Sequence edits in a minibinder designed against bacterial flavodoxin

Target, flavodoxin: MSKIGIYYGSTTGNTQEVAEEIAKKLNVDKSDLHDVAKANSDFSSYSTILFGSSTLGFGDLQDDWEDYIGKVKSADLSGKKVALFGCGDSSSYSDTFCDAVGKIYQTVKDKGCQLIGQVSTEGYTYDSSEALVNGQFVGLLIDNDNESDMTDERISNWVENLKKEI

Starting binder, 68 residues: RRLFRNKDGAIRFLEEVLDIGPESLEELEEVLRIIEKALRDPDSVTDEERERLKELYRRFRARRRAAR

Backbone model:
Amino acid sequence: MSKIGIYYGSTTGNTQEVAEEIAKKLNVDKSDLHDVAKANSDFSSYSTILFGSSTLGFGDLQDDWEDYIGKVKSADLSGKKVALFGCGDSSSYSDTFCDAVGKIYQTVKDKGCQLIGQVSTEGYTYDSSEALVNGQFVGLLIDNDNESDMTDERISNWVENLKKEI
Amino acid sequence: RRLFRNKDGAIRFLEEVLDIGPESLEELEEVLRIIEKALRDPDSVTDEERERLKELYRRFRARRRAAR
């Protein structure tokens, strides 16, 4: 049985709410839902790891992620599946939309894990994003500030597709 | 590249700056000048003004974090 760990960094609660909804739909126990402000980097009990961050300001990682990312850089992700998610505001930060997700991608892409949960850019409005790689988003991008009416469907579809890759 | 995609984005950014609290009235006035220019004529905002706004925002945020 695949065991899933979810690690999120959230300042206003927006990304935490997304992480909790993902956990609910994947039947991930609360003990496997980790706030990166308090989390360690022992991923040994998980076959699949989800990393989520809001983007702050002009493309920056969420504050707790700024401290946590170094732990991920040092971790062994060999043989694991990794999926990414995050929240951004395409109107206030249109040229750095969800860049934090892209920054996490760059940290994990060469660590022996398999990236899963890539998403089509169809239906998104933004100018530029570091999360866009080879024509797809490297994870689930949520914009509750401008496109909140699409959030439930985006999460549901992503989770259903993710289940096929886990 | 536009600094803000629309008016709501510029207003949300300004609200965030005011919540963080700029270091001085002079720096707040500089932020407001750039935001007003971005709202009036988005294509007129220079790369220098764009980078200045980013620098001011990051400085405000760093000071807020240090004070906590």

The site consisted mainly of flavodoxin loops. The binder's N-terminal loop and helix 1 met a serine-rich stretch, target D89 to D95, while helix 3 lay across target F58 and reached the acidic target residues D60 and D63. All structures, and every gain, loss or lack of change described here, were computed rather than measured. Each mutant was made from and compared with the template, the best design up to that point. Residues belong to the binder unless marked as the target's.

The first mutant combined R5E and G9A. In the N-terminal loop, R5 hydrogen-bonded to target S90, S91 and T125, and in helix 1 the G9 backbone bonded to target S92. The pair was predicted to be strongly deleterious, and no reliable binding mode emerged. Charge reversal near an acidic surface or crowding at position 9 could have been responsible.

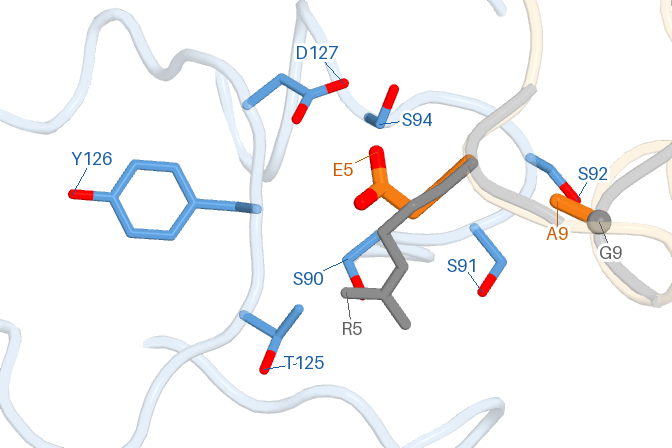
R5E and G9A near target S90, S91, S92 and T125, with old side chains in gray, new ones in orange and target residues in blue. Only one of the repeated predictions is pictured each time, with dashes for its possible hydrogen bonds; the text counts only contacts that most of the models share.

R5P and G9E altered the same contacts with the target's serines. This combination was also predicted to be strongly deleterious, leaving the binder's placement uncertain. Proline lacks an amide hydrogen and may have disrupted backbone pairing with target S91, while glutamate added bulk and charge where glycine had approached closely.

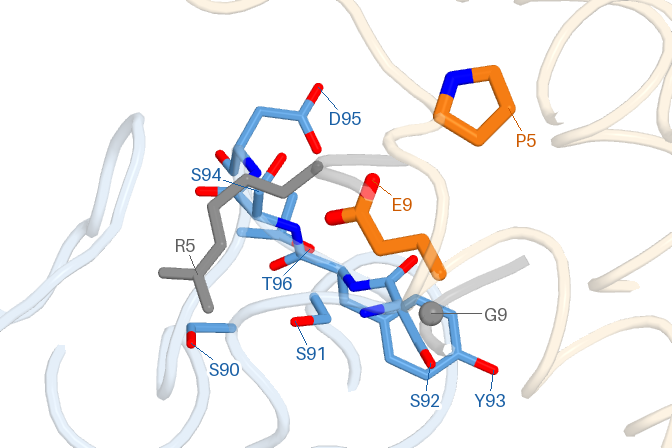
R5P and G9E beside the target loop from S90 to T96.

R12E reversed the charge of a helix 1 arginine that formed a salt bridge with target D89, rested against target D145 and hydrogen-bonded to target N146. On its own, this edit was predicted to be strongly deleterious. The complex could not be modelled with confidence, plausibly because the target aspartates repelled the new carboxylate.

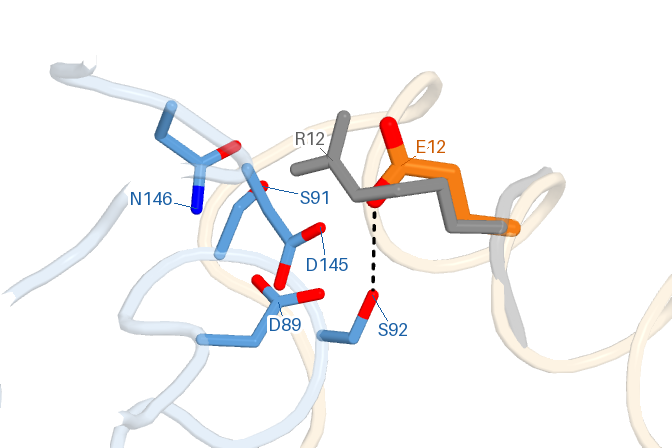
R12E with target D89, D145 and N146.

G9A was next paired with E16Q, at helix 1 positions that hydrogen-bonded to target S92 and Y93, respectively. The predicted effect was deleterious, with no dependable geometry for the complex. Because glutamine can still form hydrogen bonds, the methyl group added at position 9 seemed the likelier cause, although it was not tested alone.

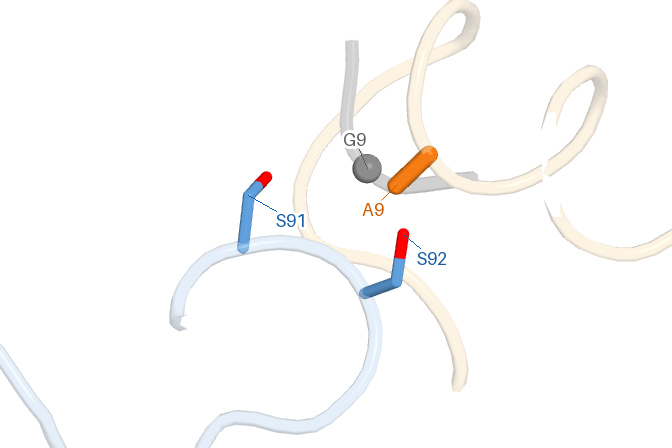
G9A next to target S91 and S92.

E16N shortened and neutralized the side chain bonded to target Y93, and R59K changed a helix 3 residue with no persistent target contact. Together they were predicted to be beneficial, and this mutant became the template. N16 kept the bond, and K59 stayed out of the interface. Elsewhere, R61 gained a hydrogen bond to the target L61 backbone, R65 met target E66, and R68 formed a salt bridge with target D63. Helix 3 may have been better seated, but neither edit could be credited separately.

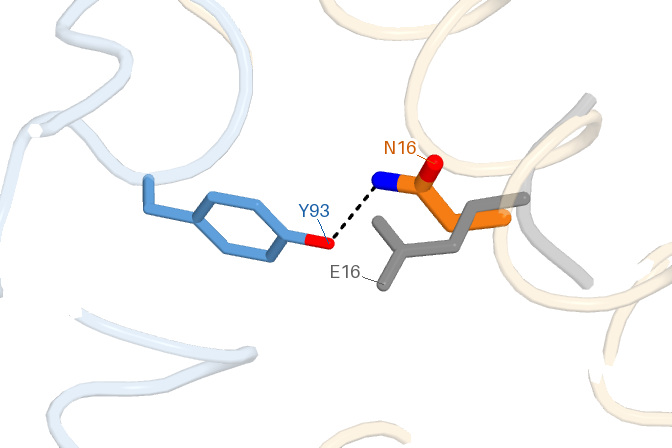
E16N and target Y93.

F4L replaced the aromatic ring in the N-terminal loop that lay against target S92. Although it preserved hydrophobicity, the edit was predicted to be strongly deleterious, and the binder had no well-defined position. The flat ring may have supported the meeting of binder and target loops in a way that branched leucine could not.

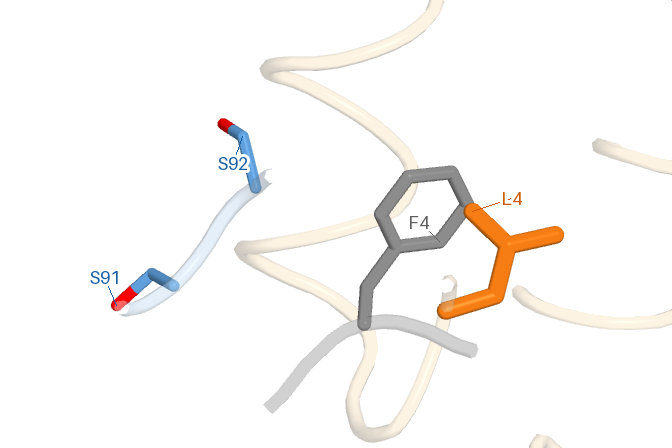
F4L near target S91 and S92.

I20L changed a helix 1 residue that made no lasting contact with flavodoxin. It was predicted to be beneficial and was carried forward. L20 likewise lacked a target partner, so contacts did not explain the gain; leucine's greater helix propensity was one possibility.

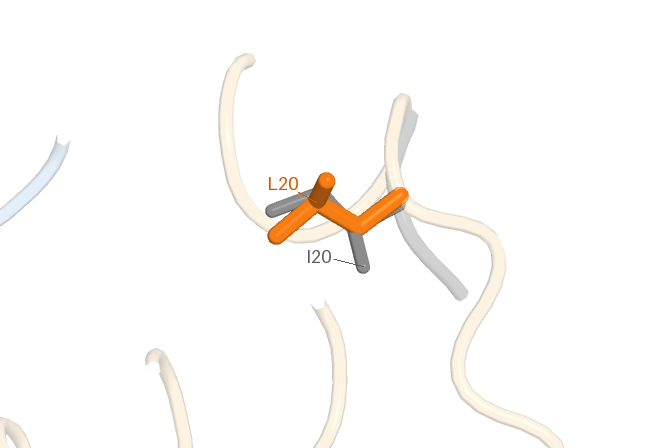
I20L, with no target residue near enough to be shown.

N6R and G9N changed the loop asparagine bonded to target S91 and the glycine bonded to target S92. A strongly deleterious effect was predicted, without a trustworthy arrangement of the two chains. Both replacements were larger and may have crowded the target's serine loop.

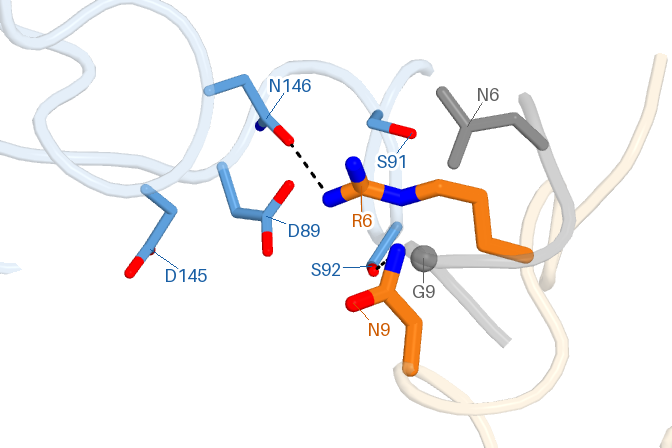
N6R and G9N with target D89, S91 and S92.

Y57F and R65K lay in helix 3, where Y57 covered target G57 and F58, and R65 contacted target E66 and formed salt bridges with target D63 and D67. The mutant was predicted to be neutral, and the template was retained. F57 still touched target G57, K65 kept the bridge to target D67, and R12 gained packing against target D89. Preserving a ring and a positive charge apparently sufficed.

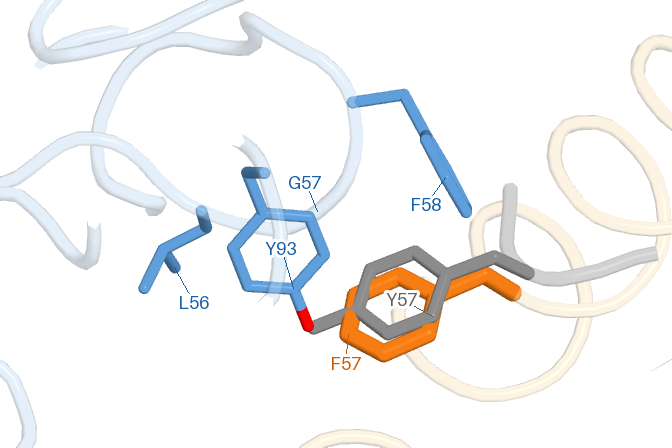
Y57F beside target L56, G57 and F58.

R1K, G9N and R12I were introduced together. In this template, R1 paired with target D95, G9 bonded to target S92, and R12 formed salt bridges with target D89 and D145. The set was predicted to be strongly deleterious and gave no convincing docked structure. Losing the charge at position 12 was a plausible cause, consistent with R12E, though the other edits may have contributed.

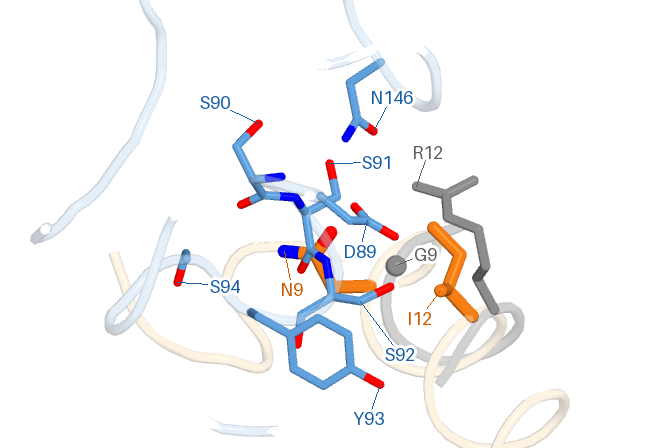
R12I and G9N near target D89, S92 and N146.

R5H replaced the loop arginine that now lay against target S90, S91 and S94 and formed a salt bridge with target D127. The substitution was predicted to be deleterious. H5 retained the backbone pairing with target S91 and touched target T125, but lost the bridge, suggesting that arginine's reach and charge mattered.

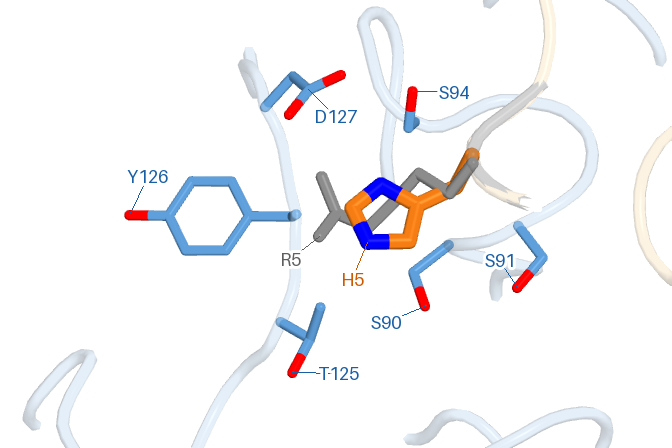
R5H among target S90, S91, T125 and D127.

F13L removed a helix 1 ring that contacted target F58 and Y93, while R50F removed a helix 3 charge paired with target D95. These edits were predicted to be deleterious. L13 made only a backbone hydrogen bond to target Y93, F50 leaned on target F58, and R65 lost its bridge to target D63. The new aromatic contact probably did not compensate for the lost packing and ion pairs.

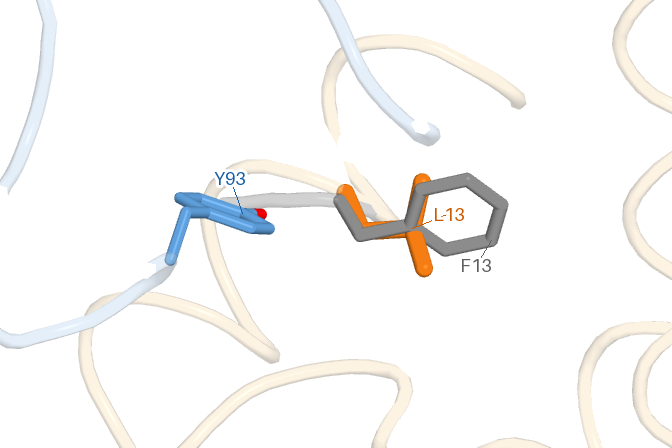
F13L and target Y93.

L3Y and G9Y placed tyrosines at a loop position that grazed target F58, S92 and S94 and at the glycine bonded to target S92. The result was predicted to be strongly deleterious, and the binding mode was unresolved. A ring at position 9 may have prevented close backbone approach, although an effect of L3Y could not be excluded.

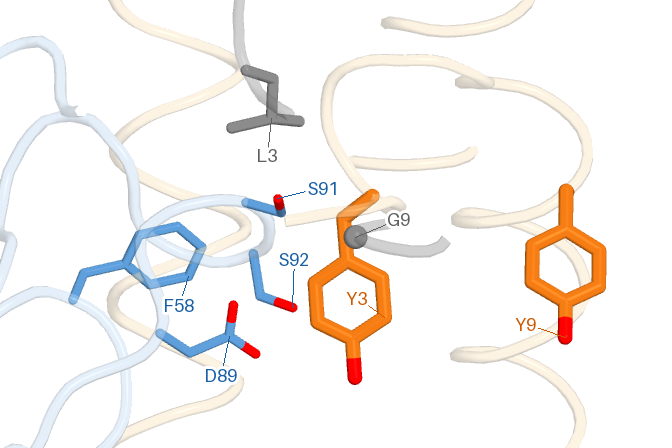
L3Y and G9Y with target F58, S91 and S92.

N6T, N16F and R50N altered residues that respectively hydrogen-bonded to target S91, hydrogen-bonded to target Y93 and paired with target D95. Jointly they were predicted to be strongly deleterious, and no interface could be assigned reliably. The phenylalanine side chain could not keep the hydrogen bond, nor asparagine the salt bridge, so polar losses may have accumulated.

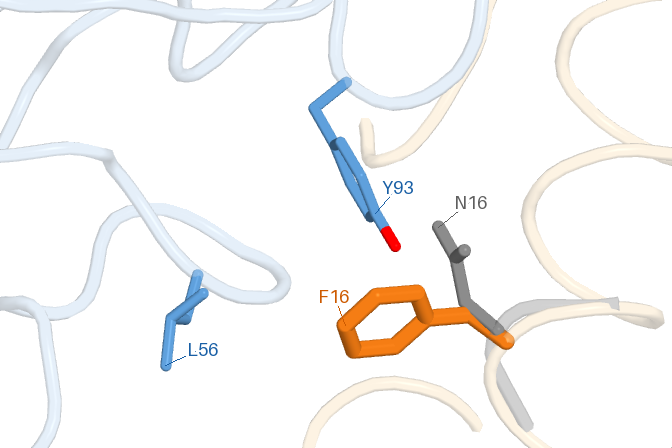
N16F near target L56 and Y93.

Y57N and R58Y changed neighbors in helix 3: the ring over target G57 and F58, and the arginine paired with target D60. This mutant was predicted to be deleterious. Both new residues only brushed those partners. R61 gained packing against target D60 but lost its bonds to target L61 and E66. The contrast with Y57F and R65K suggested that this helix needed the ring, the charge or both.

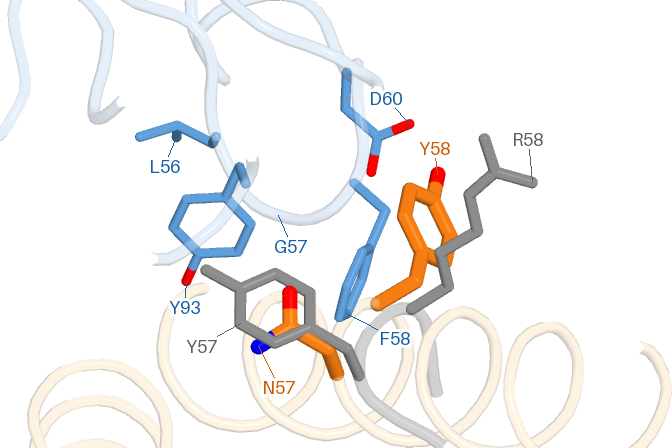
Y57N and R58Y beside target G57, F58 and D60.

N6D changed the residue bonded to target S91 and came with P42I, in the loop before helix 3, and E49D, within that helix, both at positions without stable target contacts. The combination was predicted to be beneficial and became the template. D6 kept the bond, L3 gained packing against target Y93 and a backbone pairing with target S94, and R50 reached target F58, while R5 lost contact with target S94. The N-terminal loop may have settled more favorably, but the responsible edit was not isolated.

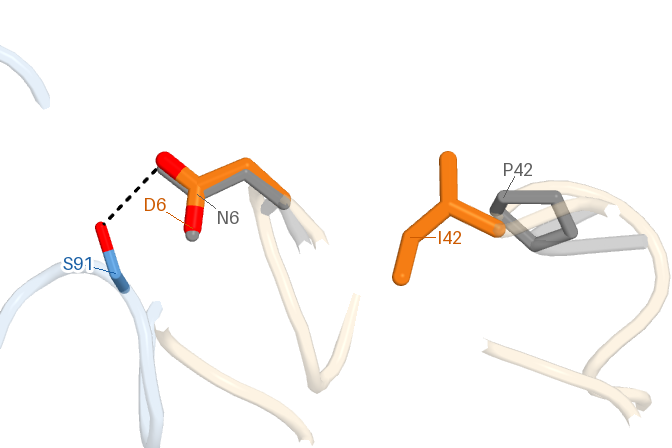
N6D and P42I, shown with target S91.

R1Q, L3I and L53E came next. R1 only skimmed target D95 and D127, and L53 in helix 3 lightly touched target F58, whereas L3 packed against target F58 and Y93 and paired with the target S94 backbone. The predicted outcome was strongly deleterious. Q1 and E53 remained marginal, and I3 lost the packing and backbone bond. R12 also lost its bridge to target D145, and R50 its contact with target F58. Isoleucine's β-branch may have displaced the loop, and a carboxylate near target F58 may have added a penalty.

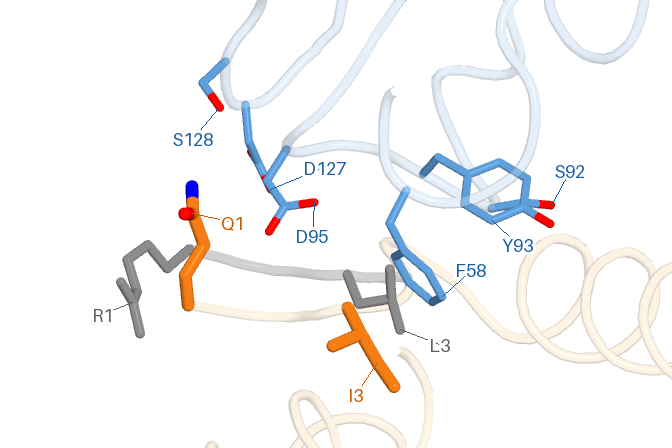
L3I and R1Q with target F58, Y93, D95 and D127.

D43A and D47P removed aspartates in the loop before helix 3 and early in that helix, neither of which steadily engaged the target. The edits were predicted to be beneficial and were kept. Both positions stayed outside the interface, while R1 gained a hydrogen bond to target S128. Local contacts offered no explanation, but less negative charge near an acidic target, or a stiffer start to the helix, could have helped.

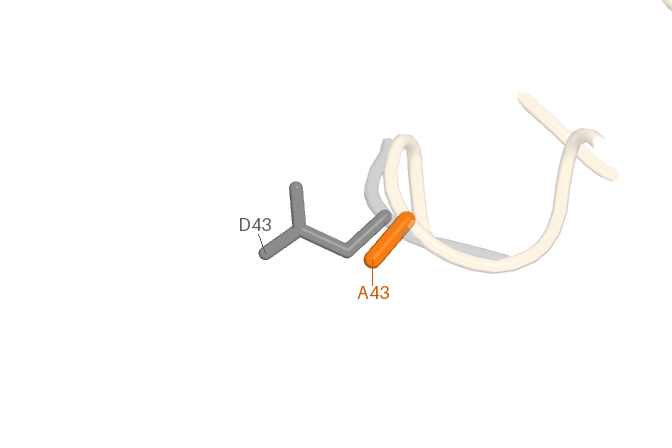
D43A, with no target residue close enough to appear.

The best design carried N6D, E16N, I20L, P42I, D43A, D47P, E49D and R59K. It had a confidently modelled interface and was predicted to be a large improvement over the start.

Final binder: RRLFRDKDGAIRFLENVLDLGPESLEELEEVLRIIEKALRDIASVTPEDRERLKELYRKFRARRRAAR

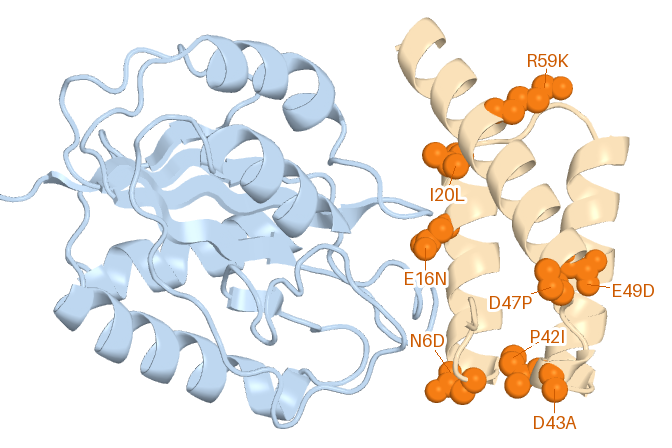
The final complex, with flavodoxin in pale blue, the binder in pale orange and side chains differing from the start as orange spheres.

Overall, the predictions favored a close fit to the target's serine loop, hydrophobic packing around target F58 and Y93, and positive charges facing the surrounding carboxylates. Single edits gave the clearest support to an aromatic F4 against target S92, a long, cationic R5 near target S91 and D127, and a cationic R12 beside target D89 and D145. Combined edits pointed less directly to glycine at position 9, leucine at 3, rings at 13 and 57, short hydrogen-bonding side chains at 6 and 16, and basic residues at 50, 58 and 65, alongside the unedited R61. The predictions argued against crowding the serine loop, trimming interface rings, or removing or reversing the charges that faced acidic residues. The favored mutants preserved these anchors and changed only small polar contacts or positions outside the interface.